Sequence changes in a minibinder against cytidine deaminase

The target is cytidine deaminase from Gemmatimonadota: MRETLLARAREARERAYAPYSRFQVGAALEAQDGTVFLGCNVENASYGLTVCAERVAVGNAVAAGHRSFRRLALSTRAPRPTPPCGACRQVLAEFAPELEIVSEALPVDEAAPREPEGPTTGDRAHRKGTMGGTKGEMGDASPPTRPLRAEWRLDELLPHRFRMERDGEVPEHILGRTDG

The starting minibinder is: GISPERRKRIRYVLRMFASELEAIVIEAIQQIRHVRRKVDDPEEREEAIEEILESFREQVEEAVEMYGYMLSQQ

Predicted structure:
């Protein structure tokens, strides 16, 4: 199940529109009935109008009549899997505060080369000297060649989520047994 | 030299980073305000605030790493 959902997130990531940052994110959001909604980041020349993959997936799901979710898969090309950012955590928590999240990061040099036009400095890739005092021996010190994964529950990432109080009433939790 | 196109991409990524940091701060403030309103016991309140600040610190570190990587790809 998680493997299939990650494959869908990977598929969505390939369709991301990120010409300005070149950082592509794919999302696959599974509703309670098993229906999967895809999203990918959609950048805009005005950076404030960029929409993240998670929000696109939520928007697709809600527009299709789904508001209950159980799993989210994210796919990026990055050194490490990252959780949703703080803003996206709150967006997701509005609907599924206990959402299960799996995130993968594909090695930058594992997949097919990016085909962005523009960057031309391919052969002088590293301007750095050695790391620290002495570089390690060549051999197995290369970047990871396999997908890296991390998993969370959303309530671990956002343990004290913001909630709006209802007009005219105190939340049921605060009432407890009301004026005891 | 940095080409004009690369310079624009760098600026774009830096603006994304600033926006991410702003979101992280705003969320932490909202969580702290919620805890101060909902948790009566001072010791429990202090512990919850420490959890929020720890999560905030982790989120900032993650953002620095991610955006540093994104900048290195420009």
């Amino acid at each position: 199940m998680r493997e299939t959902l990650l494959a869908r997130a990977r598929e969505a990531r390939e369709r991301a529109y990120a010409p300005y940052s070149r950082f592509q994110v794919g999302a696959a959001l599974e509703a309670q009935d098993g229906t999967v909604f895809l999203g990918c980041n959609v950048e805009n020349a005005s950076y404030g109008l960029t929409v993240c993959a998670e929000r696109v997936a939520v928007g697709n799901a809600v527009a299709a009549g789904h508001r209950s979710f159980r799993r989210l898969a994210l796919s990026t090309r990055a050194p490490r899997p990252t959780p949703p950012c703080g803003a996206c955590r709150q967006v997701l928590a509005e609907f599924a505060p206990e959402l299960e999240i799996v995130s993968e990061a594909l090695p930058v040099d594992e997949a097919a080369p990016r085909e962005p036009e523009g960057p031309t400095t391919g052969d002088r890739a590293h301007r750095k000297g050695t790391m620290g005092g002495t570089k390690g021996e060549m051999g197995d010190a290369s970047p990871p060649t396999r997908p890296l994964r991390a998993e969370w529950r959303l309530d671990e990432l956002l343990p004290h989520r913001f909630r709006m109080e209802r007009d005219g009433e105190v939340p049921e939790h605060i009432l407890g047994r009301t004026d005891g | 030299g940095i080409s004009p196109e690369r310079r624009k991409r760098i600026r774009y990524v830096l603006r994304m980073f600033a926006s991410e940091l702003e979101a992280i701060v705003i969320e932490a403030i909202q969580q702290i305000r919620h805890v101060r309103r909902k948790v009566d016991d001072p010791e429990e309140r202090e512990e919850a605030i420490e959890e929020i600040l720890e999560s905030f610190r982790e989120q900032v570190e993650e953002a620095v790493e991610m955006y540093g990587y994104m900048l290195s790809q420009q």

All structures and outcomes here are computed predictions, and none has been measured.

The first round makes Glu27Ile, replacing a first-helix glutamate that rests against the target's Gln90 and Leu158. If I am thinking of ordering this variant, is it predicted to bind better or worse than the starting design?

Far better, the prediction says, and it becomes the parent sequence. Ile27 keeps the contact with target Gln90, the binder shifts, and its Gln31 gains a hydrogen bond to the backbone of target Pro159. A hydrophobic side chain probably suits this spot because it avoids the cost of partly burying a charge.

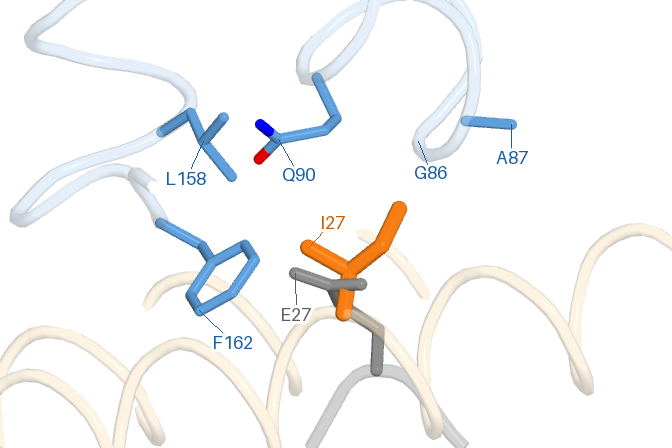
Glu27Ile, with the old side chain in gray, the new one in orange, and target Gly86, Ala87, Gln90, Leu158 and Phe162 in blue. Dashes in these pictures mark polar contacts in a single prediction; only those that persist from model to model count as bonds in the text.

His34Trp+Ala48Tyr changes a residue on each helix: His34 touches target Arg163, and Ala48 touches target His160. Is this variant expected to bind less well than the parent sequence?

No, comparable binding is predicted, and the parent stays. Trp34 reaches target Phe162, Arg163 and Glu165, while Tyr48 still meets target His160. Large rings seem to fit without bringing a net benefit.

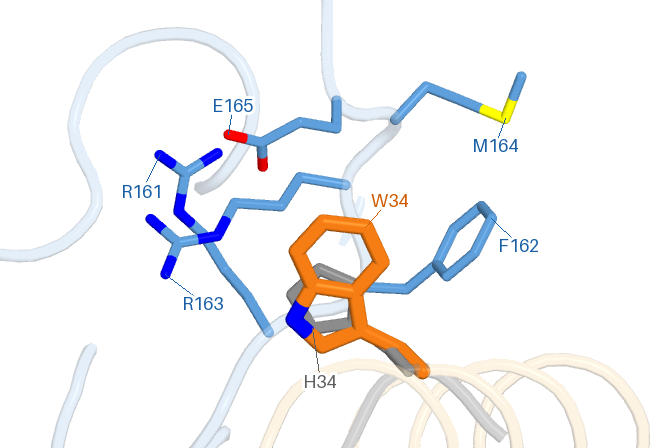
His34Trp beside the target stretch from Arg161 to Glu165.

Ser55, on the binder's second helix, hydrogen-bonds to the backbone of target Leu157 and touches target Pro159. Is Ser55Val predicted to gain affinity?

Yes, computed affinity improves, and the change is carried forward. Val55 gives up the hydrogen bond but stays against target Pro159, which binder Glu51 now touches too. The nonpolar proline ring is likely a better match for valine than for a hydroxyl group.

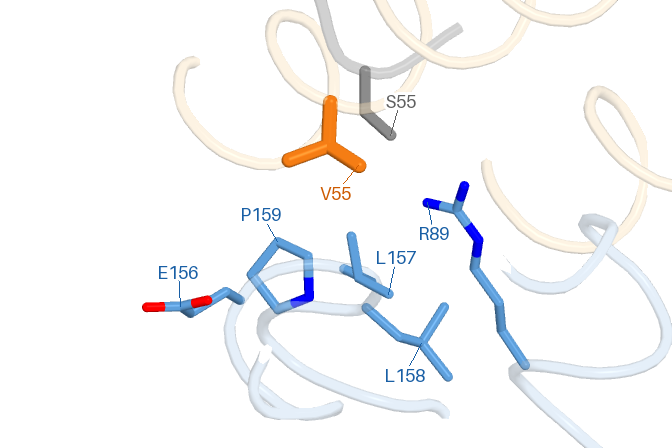
Ser55Val with target Arg89 and Glu156 through Pro159.

Met16Asn+Tyr69Ile replaces a first-helix methionine lying against target Ser21 and a second-helix tyrosine covering target Ala78 and Pro79. Is this variant modelled as a stronger binder?

No, it is predicted to be much weaker, and is set aside. Asn16 only grazes target Tyr47 and Thr50, and Ile69 retains just target Pro79. Both changes appear to sacrifice close packing, though their effects cannot be separated.

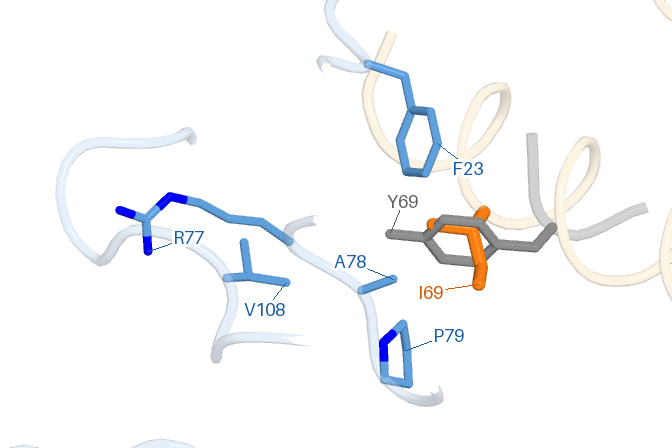
Tyr69Ile with target Phe23, Arg77, Ala78, Pro79 and Val108.

Arg37, on the binder's first helix, has no lasting contact with the target in this parent. Is Arg37Asn expected to be neutral for binding?

Yes, it is neutral in the prediction, and the parent is retained. The binder settles differently, but Asn37 finds no steady partner either, which may be why so little changes.

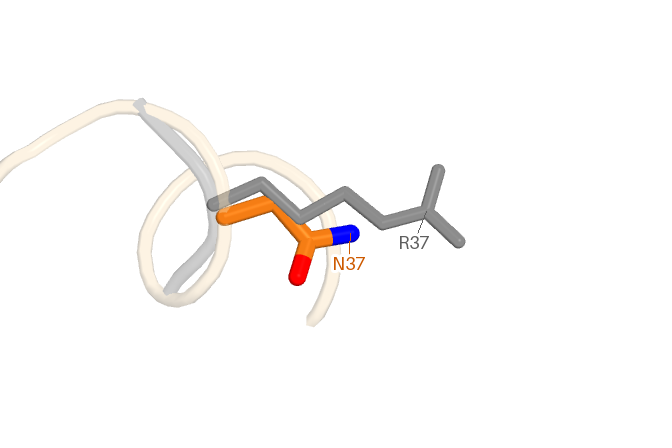
Arg37Asn, with the old binder overlaid on the new pose and no target residue near enough to draw.

Gln74Asp alters the binder's terminal loop residue, which hydrogen-bonds to the backbone of target Ser21. Were I to order it, would it be expected to bind better or worse than the parent sequence?

Neither: predicted binding is about the same, so Gln74 stays. Asp74 forms a salt bridge with target Arg22, apparently trading one polar contact for another of similar worth.

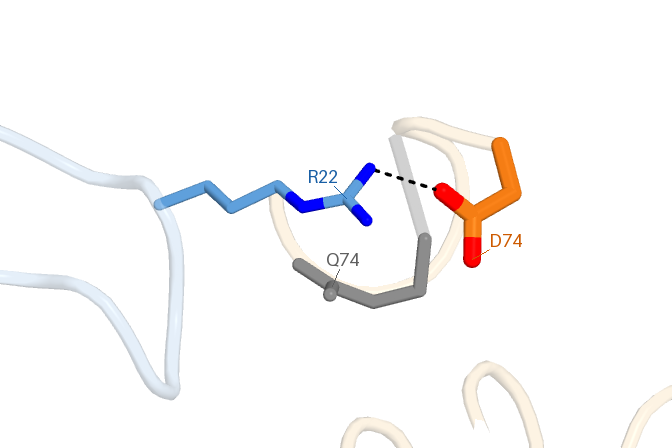
Gln74Asp and target Arg22, with the old binder superimposed on the new pose.

His34Ile+Lys38Asn falls on the first helix, where His34 now leans on target Phe162 and Lys38 makes a salt bridge with target Glu165. Would this variant be expected to bind less well than the parent sequence?

Yes, weaker binding is predicted, and neither change is kept. Ile34 still touches target Phe162, but Asn38 has no stable partner, and binder Tyr12 loses touch with target Glu43. The missing salt bridge is a plausible cause, although this round does not isolate it.

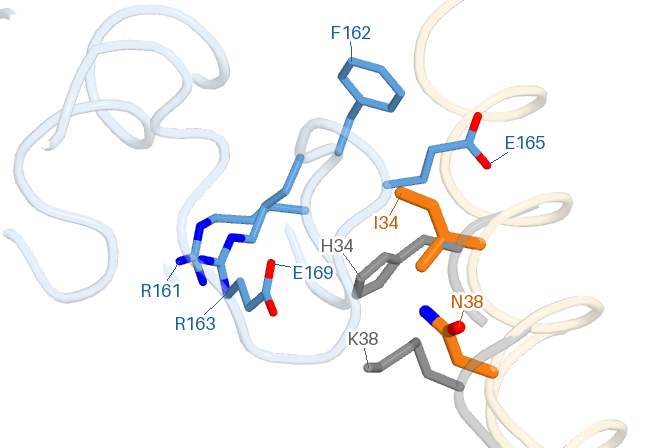
His34Ile+Lys38Asn with target Arg161, Phe162, Arg163, Glu165 and Glu169.

Pro42 sits in the binder's second helix without consistently touching the target. Is Pro42Glu a gain-of-affinity change in the model?

No, computed affinity is unchanged, and so is the parent. Glu42 also stays clear of the target, suggesting that this position has little say in binding.

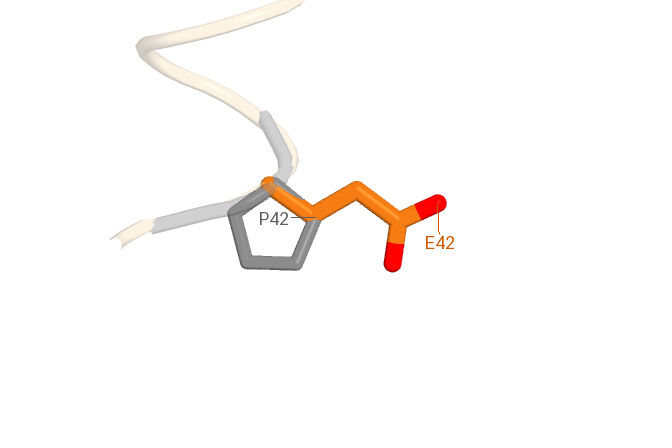
Pro42Glu, with the old binder laid over the new pose and no target residue close enough to show.

Ala48Glu replaces the small second-helix residue that contacts target His160. Is the variant expected to bind more strongly?

No, predicted binding is far weaker, and Ala48 remains. Glu48 still touches target His160, so the contacts alone do not explain the loss. Since tyrosine is tolerated here in an earlier pair, the trouble is more likely charge than size, perhaps a carboxylate cut off from water.

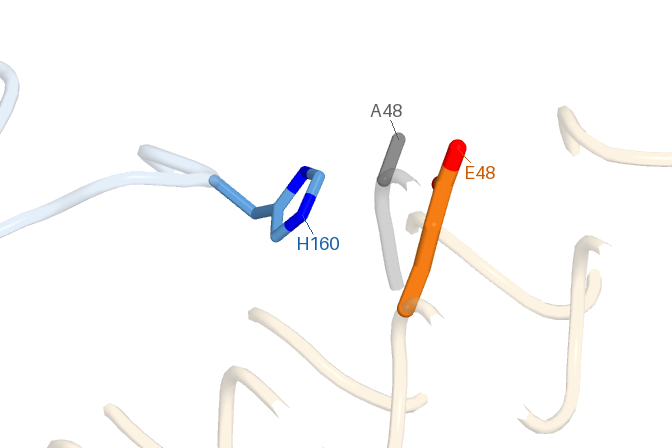
Ala48Glu next to target His160.

Met66Leu+Tyr69Trp lies late in the second helix, where Met66 contacts target Phe23 and Tyr69 contacts target Ala78 and Pro79. Is the pair neutral as far as predicted binding goes?

No, it is computed to be beneficial, and both changes enter the parent sequence. Leu66 stays on target Phe23, while Trp69 spans target Phe23, Ala78, Pro79 and Val108. The broader ring probably covers this hydrophobic patch more fully, but leucine may contribute too, as neither change is tested alone.

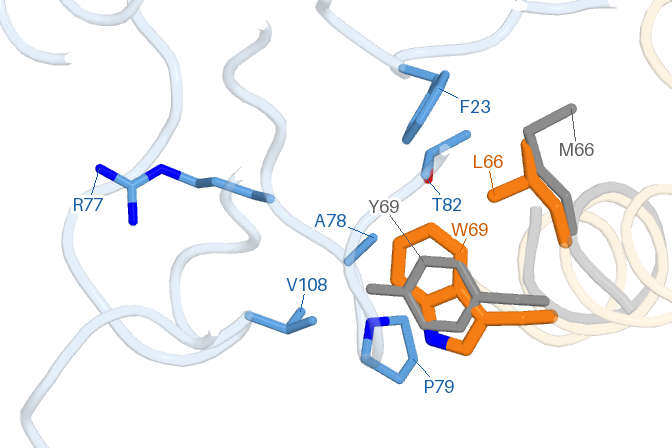
Met66Leu+Tyr69Trp with target Phe23, Arg77, Ala78, Pro79, Thr82 and Val108.

Glu20, on the binder's first helix, touches target Cys85 and hydrogen-bonds to the backbone of target Gly86. If I am weighing an order of Glu20Leu, is it predicted to bind better or worse than the new parent?

Worse: modelled binding drops, and Glu20 is retained. Leu20 still meets target Cys85, but its side chain cannot make the hydrogen bond, and binder Ala23 comes away from target Ala87. This glutamate seems to earn its place by having a polar partner.

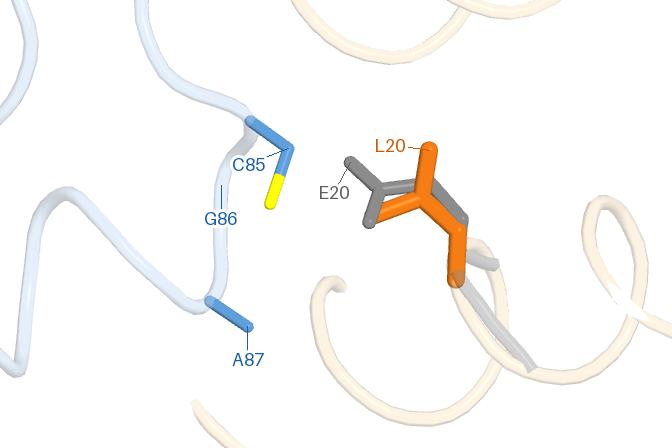
Glu20Leu with target Cys85, Gly86 and Ala87, the old binder overlaid on the new pose.

Leu66Tyr exchanges the second-helix leucine that sits against target Phe23. Is a loss of binding expected relative to the parent sequence?

Yes, binding is predicted to weaken, so Leu66 stays. Tyr66 contacts target Thr82 instead of Phe23. A longer, rigid side chain with a polar tip may fit poorly in the space that leucine fills.

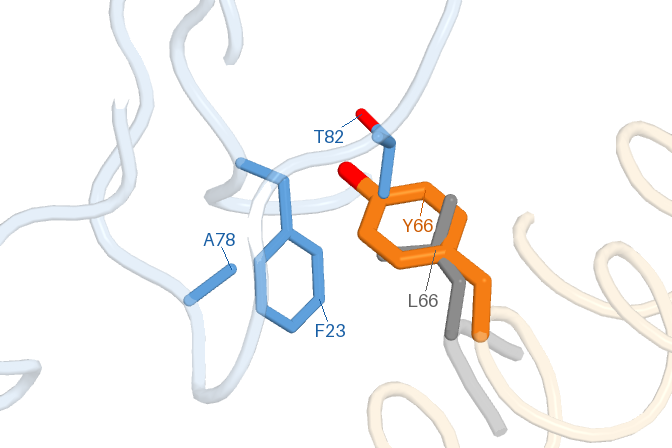
Leu66Tyr among target Phe23, Ala78 and Thr82.

Gln31Met+Glu62Ile involves both helices: Gln31 hydrogen-bonds to the backbone of target Pro159, and Glu62 forms a salt bridge with target Arg89. Is the pair predicted to raise affinity?

No, it sharply reduces computed affinity and is dropped. Met31 lies against target Leu158, Pro159 and Arg161, and Ile62 against target Pro83, while binder Gln30 and His34 both leave target Phe162. The added packing apparently cannot repay the lost polar bonds, though either change could dominate.

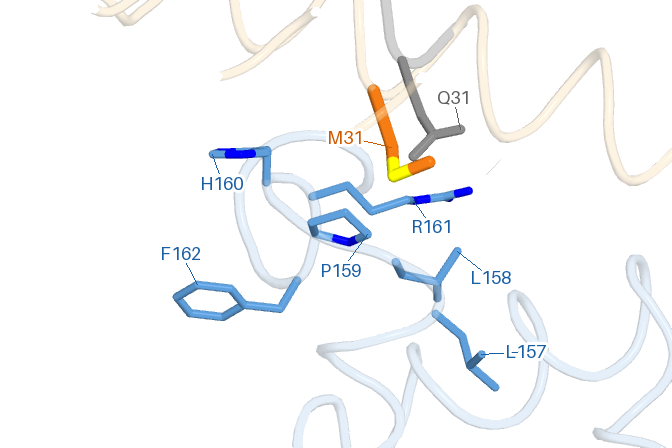
Gln31Met along the target stretch from Leu157 to Phe162.

Ala48Leu+Leu66Trp changes two second-helix residues, which touch target His160 and Phe23 respectively. Does the model make this a stronger binder?

No, it predicts a much weaker one, and the parent stands. Leu48 keeps target His160 and Trp66 meets target Phe23, Ala78 and Thr82, but binder Val35 and Arg9 lose their contacts with target His160 and Ser21, respectively. Crowding at binder position 66 would agree with the tyrosine result there, although Leu48 may share the blame.

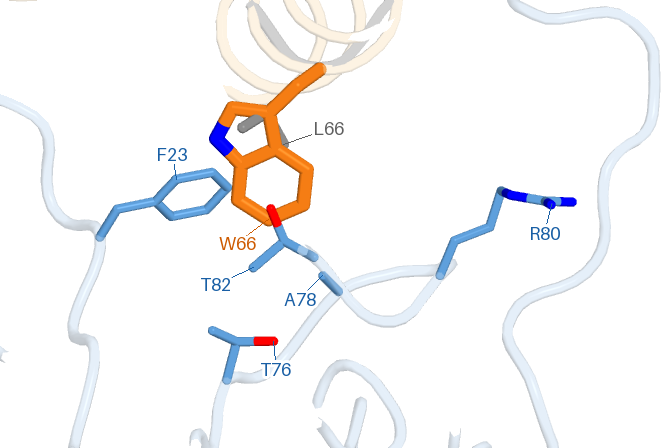
Leu66Trp with target Phe23, Thr76, Ala78, Arg80 and Thr82, the old binder superimposed on the new pose.

On the binder's first helix, Tyr12 nestles among target Tyr20, Glu43, Asn44, Ala45 and Tyr47, hydrogen-bonding to target Thr50 and the Asn44 backbone. Binder Arg15 lies against target Tyr47. Is Tyr12Leu+Arg15Asp expected to be neutral?

No, it is detrimental in the prediction and is not adopted. Leu12 reaches only target Tyr20 and Ala45, while Asp15 still touches target Tyr47. Losing the tyrosine's ring and hydrogen bonds is a likely reason, but the accompanying charge reversal may also matter.

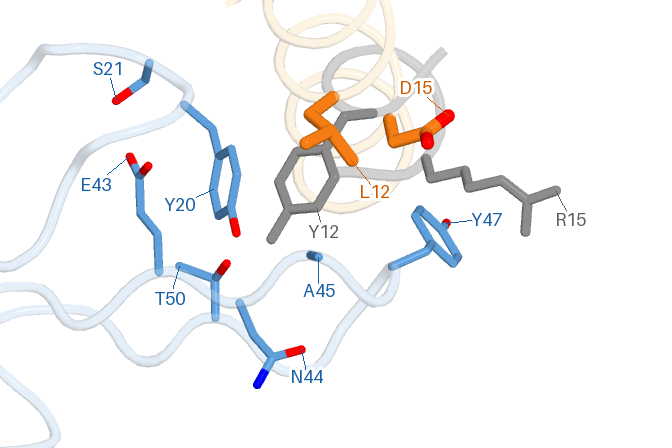
Tyr12Leu+Arg15Asp with target Tyr20, Ser21, Glu43, Asn44, Ala45, Tyr47 and Thr50.

Which design comes out best overall?

It is Glu27Ile+Ser55Val+Met66Leu+Tyr69Trp, predicted to bind far better than the start: GISPERRKRIRYVLRMFASELEAIVIIAIQQIRHVRRKVDDPEEREEAIEEILEVFREQVEEAVELYGWMLSQQ

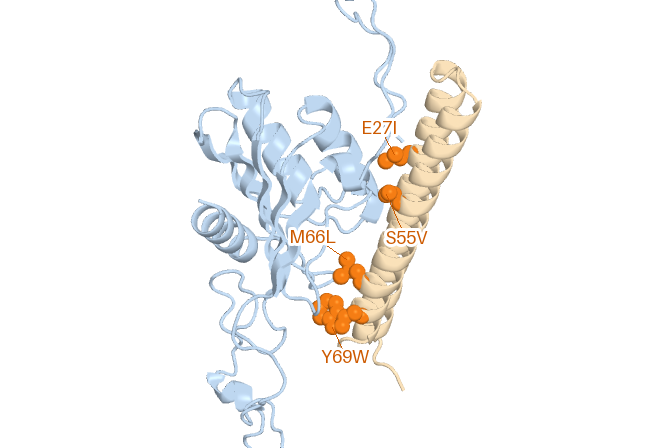
The whole final complex, with the target in pale blue, the binder in pale orange and side chains that differ from the start as orange spheres.

What does this target want from a binder?

The predictions favor hydrophobic side chains at particular binder positions: isoleucine at 27 against target Gln90, valine at 55 against target Leu157 and Pro159, and leucine at 66 together with tryptophan at 69 on the patch around target Phe23. They also favor keeping polar groups that have specific partners, most clearly binder Glu20 with the backbone of target Gly86. Paired changes suggest, less directly, keeping the binder's hydrogen-bonding Tyr12 and Gln31, its Glu62 opposite target Arg89, and its long Arg15, Met16 and Lys38 side chains.

The predictions disfavor glutamate at binder positions 27 and 48, a bulky aromatic ring at 66, and swapping well-paired polar groups for nonpolar ones. The changes tried at binder positions 37, 42 and 74 make little computed difference.